# Designing a minibinder against Cu-Zn superoxide dismutase

The target, a Cu-Zn superoxide dismutase from Mucoromycota: MTIEAICVLRDNKSNIQGKITFTQESEDAAVNVSAHLTGLAPGKHGFHIHEYGDNSNGCLSAGAHYNPHKKTHGCPTSLDRHVGDLGNIVADAEGVATLHHKDEHNLLKLIGPYSVIGRTIVVHKDEDDLGTGANEDSLKTGNAGDRLACGVIGISNPAK

The starting 63-residue binder: QTEEEKLIEIVYESFEGSVEEYRNEAGLSPKEFEYILKQLKKEMEERISAIREHFEEKEKNKN

The predicted pose of the binder on its target:
């Protein structure tokens, strides 16, 4: 049974807009993540799932990276990373960024207690150093800096 | 304890936790666990090497 989730980013102040989709063919299958964003400065931007779908204080109330297994921050292909560690999305000269990620180690879930549904995607101002920055903030946030835009991950409407 | 040593310890502790978590994962065969352990060791060594290279470069750039 296929499960789909969606996050819509819409931020009038930064003009960052976009859509992130998550698909999972079955509970045991790897989650595929597809993202298309506009309005980003050219270059790499940290791109993460944060723990809470609470945007009552903008993106700050989303909390830290979703890290249910208490790991350090790493790159998206690492076996030892936050579940929310999706690395960088890269914007071109026109501010358009796309990402396609197959979560081959099956850390992302759309079903069960570790599901990412109801949590928050955040796109950051700065590049995620993927845990290699040799300071404590690298092991927590990747030194990705300010939160530019965010949105809650919801269940997709199959009839849309 | 130097800043470098502190960071290496944090990385090591995180990876030790990952090893224990996969050791206890249901449905994982001994051969599958051996493969995961090898991959975790490789990743940990790469992370530690990057930290050491950073502090080695930082020392060269003093003065």

The site is mostly loops, including target residues 69–73 and 78–80, plus a helical patch around Glu136 and Leu139. The binder meets it with two helices. All structures here are modelled, so every effect on binding is a prediction, not a measurement. Each step alters the parent sequence, meaning the best binder so far.

## Step 1

Q: What does Glu43Thr do in helix 2?

A: Predicted binding is sharply reduced, and no reliable pose emerges. Glu43 hydrogen-bonds to the target's Ser78 and Leu79 backbone; threonine is probably too short to do likewise.

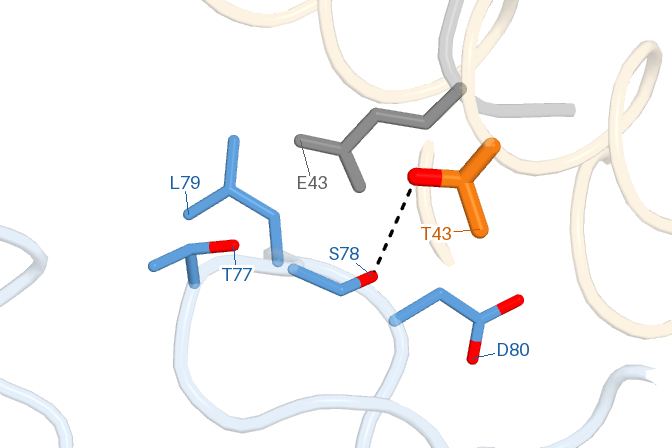
Glu43Thr near Thr77, Ser78, Leu79 and Asp80, with the old side chain gray, the new one orange and target residues blue. Only one of the repeated predictions is pictured each time, with dashes for its possible hydrogen bonds; the text goes by what most predictions agree on, which may be fewer bonds.

## Step 2

Q: How does Glu21His fare in helix 1?

A: The modelled interface improves greatly, and this becomes the parent sequence. Glutamate's salt bridge to target Lys71 gives way to a histidine that hydrogen-bonds to Lys71 and rests against both it and His69. Binder Tyr22 gains hydrogen bonds to Lys71 and the Leu79 backbone, though Ser18 and Glu43 each lose one. The compact, polar ring seems to seat the helix better.

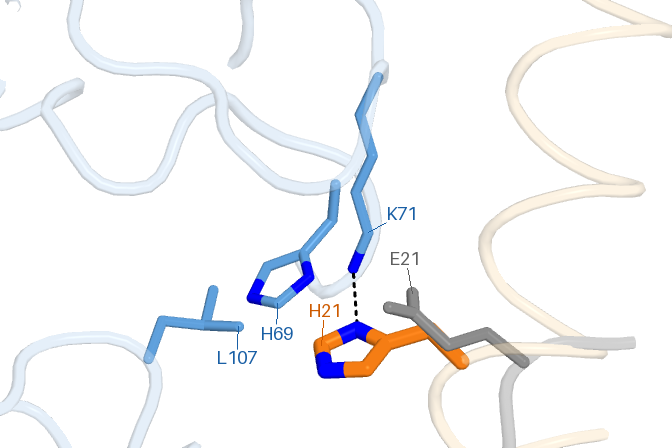
Glu21His beside target His69, Lys71 and Leu107.

## Step 3

Q: What follows from Glu3Pro + Arg47Asp, one in each helix?

A: The variant is expected to be a far weaker binder, with its placement uncertain. Glu3 only grazes target Ala134, whereas Arg47 hydrogen-bonds to Thr72. A short acid may miss that bond and repel target Asp80, but the proline could also contribute.

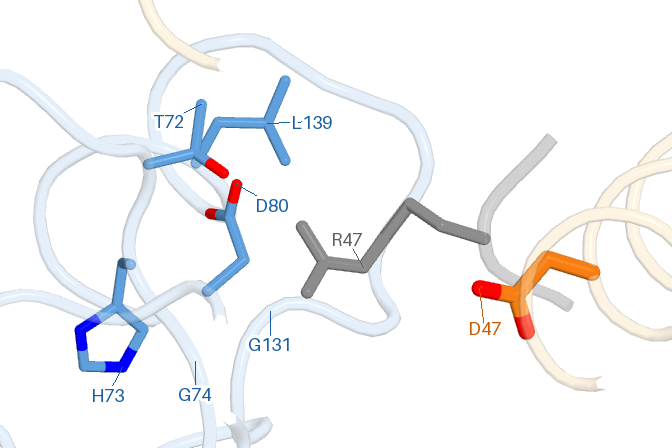
Arg47Asp, overlaid on the earlier pose, near target Thr72, His73, Asp80 and Gly131.

## Step 4

Q: What about Glu43Arg + Arg47Lys in helix 2?

A: This pair is far inferior by the score and yields no dependable pose. Glu43 bonds to the backbone of target Leu79 and Asp80, and arginine cannot accept hydrogen bonds as a carboxylate does. Lysine may also lose Arg47's bond to Thr72.

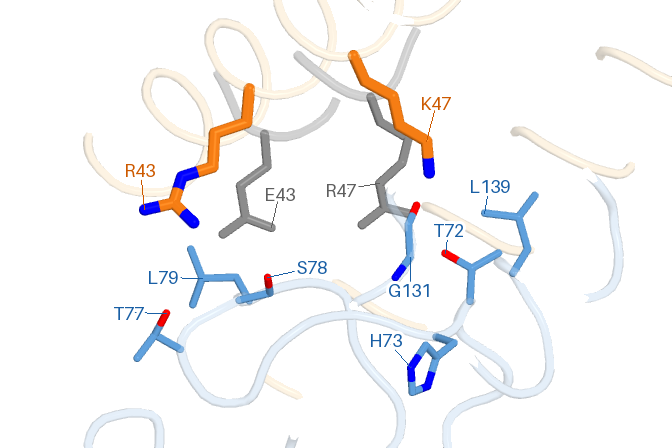
Glu43Arg + Arg47Lys, overlaid on the earlier pose, near target Thr72, His73, Ser78 and Leu79.

## Step 5

Q: How does His21Tyr compare?

A: The modelled interface deteriorates severely. Tyrosine lies against target His69, Lys71 and Leu107 but lacks histidine's hydrogen bond to Lys71, and binder Phe15 leaves Asp80. Extra bulk apparently cannot replace that polar contact.

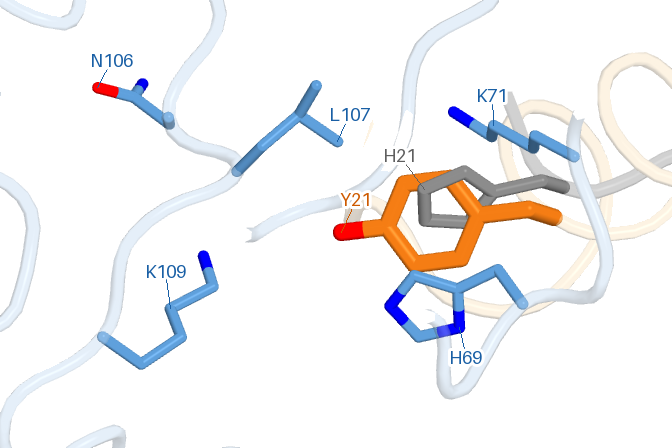
His21Tyr among target His69, Lys71, Asn106, Leu107 and Lys109.

## Step 6

Q: What is the effect of Leu40Ile + Glu43Pro in helix 2?

A: Predicted binding is greatly reduced, and the model cannot place the binder with confidence. Both original residues contact target Leu79. Proline removes Glu43's carboxylate and may kink the helix, though isoleucine's share is unknown.

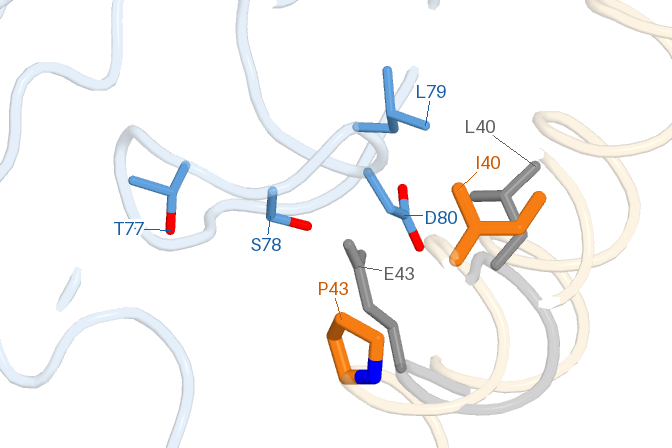
Leu40Ile + Glu43Pro near target Thr77, Ser78, Leu79 and Asp80.

## Step 7

Q: What happens with His21Asp?

A: Predicted binding is essentially unchanged, so histidine stays. Aspartate forms a salt bridge with target Lys71. Binder Gly17 and Ser18 gain hydrogen bonds to that lysine, while Tyr22 loses its bonds to the target. Since the longer glutamate also forms this bridge yet trails histidine, the position seems to prefer a compact polar partner for Lys71.

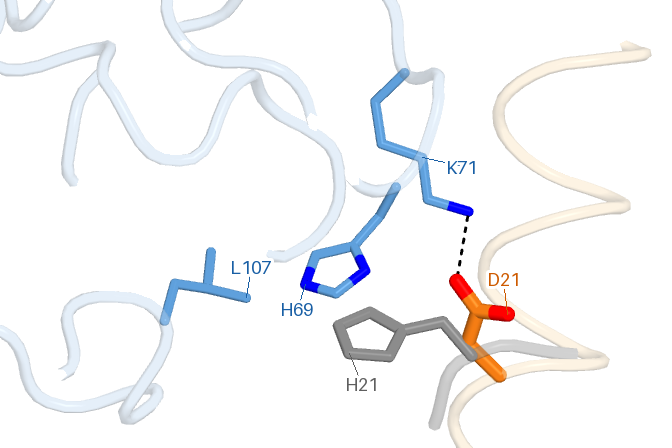
His21Asp beside target His69, Lys71 and Leu107.

## Step 8

Q: How do the helix 2 charge reversals Glu34Lys + Lys41Glu fare?

A: The score is about level, and the parent sequence stands. Neither position holds a lasting target contact before or after, and net charge is preserved, which plausibly explains the tie.

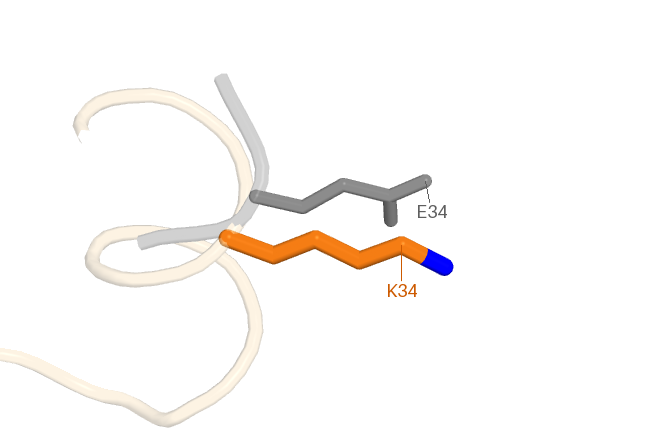
Glu34Lys, with no target residue close enough to draw.

## Step 9

Q: What does Ile10Met + Glu13Met do in helix 1?

A: Predicted binding is improved, and both substitutions are carried forward. Ile10 rests on target Leu139, while the longer, flexible Met10 also reaches Glu136 and Lys140. Binder Leu7 joins it on Leu139, and Ser18 regains its bond to Lys71. Met13 merely brushes target Lys70, so broader packing at position 10 is the likelier cause, though it is not isolated.

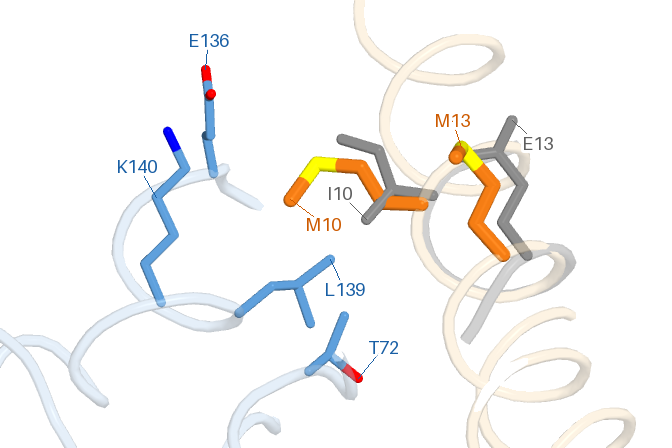
Ile10Met + Glu13Met near target Thr72, Glu136, Leu139 and Lys140.

## Step 10

Q: How about Glu25Asp + Phe55Leu, in the loop and helix 2?

A: The result is inferior by the score. Glu25 forms a salt bridge with target Lys109, which the shorter aspartate loses. Leu55 makes fuller contact with target Ala134 than phenylalanine, but binder Leu7, Met10 and His21 each shed a packing contact. Either substitution could be responsible.

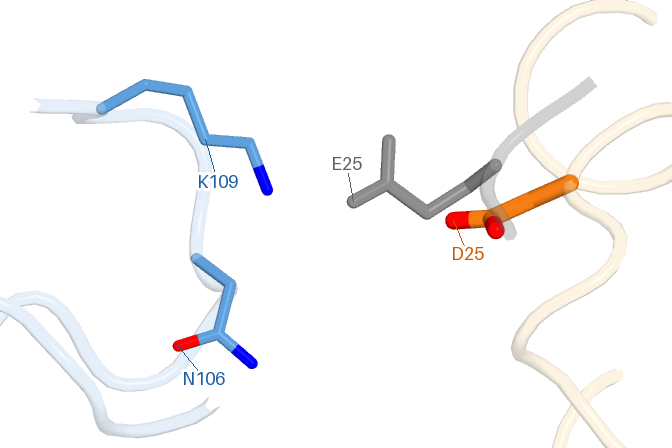
Glu25Asp near target Asn106 and Lys109.

## Step 11

Q: What comes of Glu25Pro + Glu43Ala?

A: A weaker binder is expected. Neither new residue keeps a steady hold on the target, so the Lys109 salt bridge and the bonds to the Leu79 and Asp80 backbone disappear. Both losses may count.

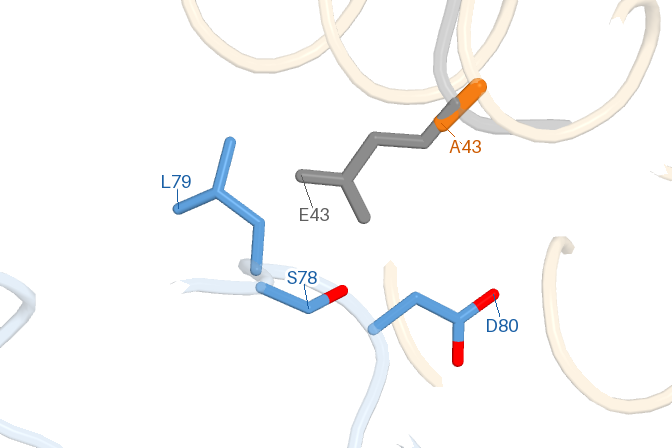
Glu43Ala near target Ser78, Leu79 and Asp80.

## Step 12

Q: What does Phe15Ile + Glu43Arg do, one in each helix?

A: Predicted binding falls steeply, with no trustworthy pose. Phe15 makes only glancing contact with target Asp80, while Glu43 grips the loop backbone. Arg43 also appears in step 4, making it the likelier cause, although it is never tested alone.

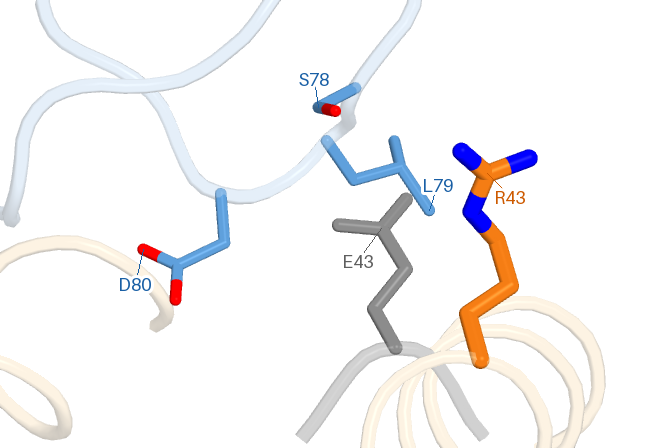
Glu43Arg, overlaid on the earlier pose, near target Ser78, Leu79 and Asp80.

## Step 13

Q: And Glu25Ser + Glu43Ala?

A: The modelled interface deteriorates markedly. Once more, the two positions let go of target Lys109 and residues 78–80. The contacts do not explain why the drop exceeds that of step 11.

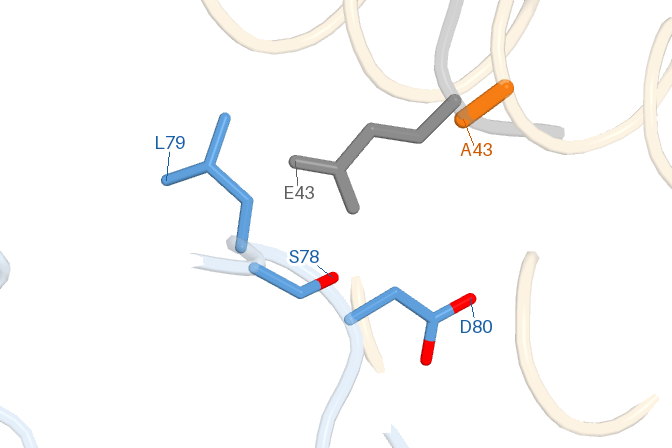
Glu43Ala near target Ser78, Leu79 and Asp80.

## Step 14

Q: How does Gly17Asn + Leu28Val fare, in helix 1 and the loop?

A: This is expected to be a stronger binder and becomes the parent sequence. Gly17 only skims target residues 69–71; asparagine leans on Lys70 and hydrogen-bonds to its backbone, a good use of an amide against a loop. Position 28 has no stable contact either way, so Asn17 probably supplies the gain, though valine could affect the binder's loop.

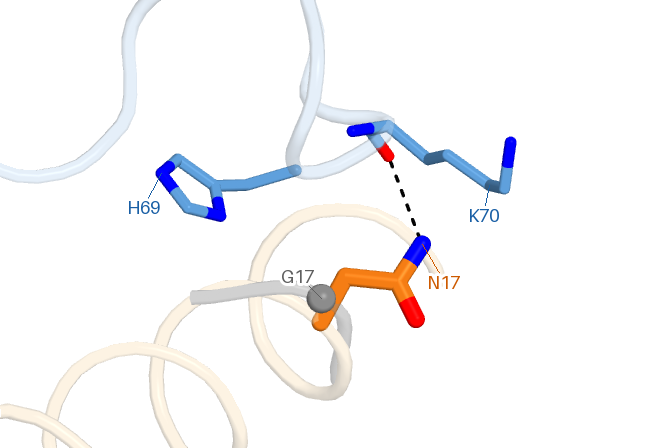
Gly17Asn beside target His69 and Lys70.

## Step 15

Q: What results from Leu40Lys + Phe55Leu in helix 2?

A: Predicted binding is strongly reduced. Lys40 keeps leucine's packing on target Leu79 and Asp80, adding a backbone hydrogen bond and a salt bridge, while Leu55 sits on Ala134. However, binder Ser18 loses its bonds to Lys71 and Asp80, and Leu7 leaves Leu139. The new charge may disrupt this polar network, but Leu55, shared with step 10, is also suspect.

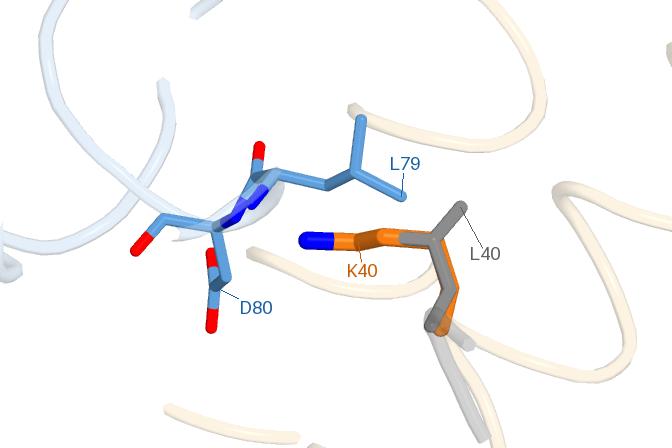
Leu40Lys beside target Leu79 and Asp80.

## Step 16

Q: What does Glu3Tyr + Ser14Thr do in helix 1?

A: The modelled interface deteriorates. Tyr3 turns a slight touch into packing on target Asn135 and a bond to the Glu136 backbone. Thr14 keeps serine's bond to Asp80 but loses those to Thr72, and binder Leu7, Met10 and Ser18 each lose a contact. Threonine's methyl may crowd the site, or tyrosine may shift the helix.

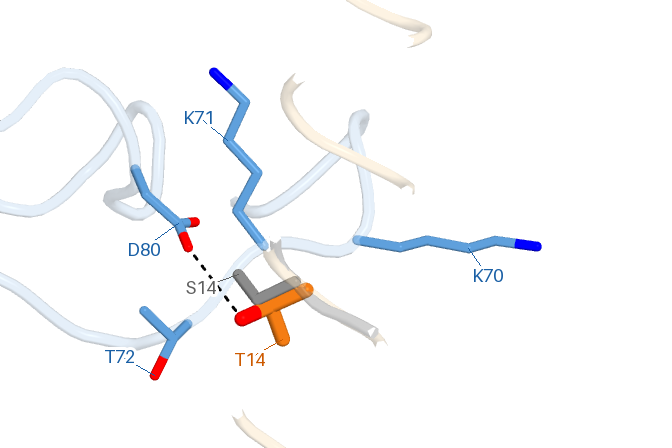
Ser14Thr among target Lys70, Lys71, Thr72 and Asp80.

## What the target wants

The best design, from step 14, carries Ile10Met + Glu13Met + Gly17Asn + Glu21His + Leu28Val. It is far superior to the start by the score, with a confidently predicted interface.

Its sequence: QTEEEKLIEMVYMSFENSVEHYRNEAGVSPKEFEYILKQLKKEMEERISAIREHFEEKEKNKN

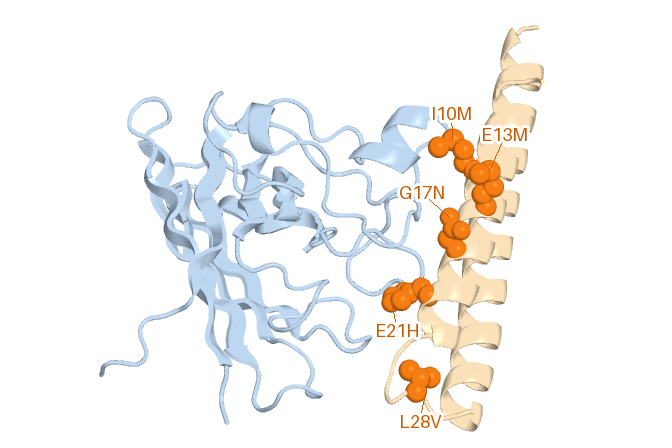
The final complex, with the target pale blue, the binder pale orange and side chains that differ from the start as orange spheres.

The predictions favor compact polar side chains along helix 1, facing target residues 69–72 and Asp80: Ser14, Asn17, Ser18 and His21, with aspartate a comparable choice at 21. They favor hydrophobic Leu7 and Met10 over target Leu139, flanked by salt bridges from binder Lys6 to Glu136 and binder Glu25 to Lys109. Binder Tyr22, Ile36 and Leu40 cover target Leu79.

In helix 2, the predictions favor long polar side chains that reach the target's loop backbone: Glu43 for Leu79 and Asp80, and Arg47 for His73 and Gly131 as well as a bond to Thr72. Every variant replacing Glu43 fares worse, though only threonine is tested alone.

They disfavor tyrosine or glutamate at 21 and, on evidence from paired substitutions only, replacing Ser14, Glu25, Leu40, Arg47 or Phe55. New local contacts do not appear to pay when established ones are lost elsewhere.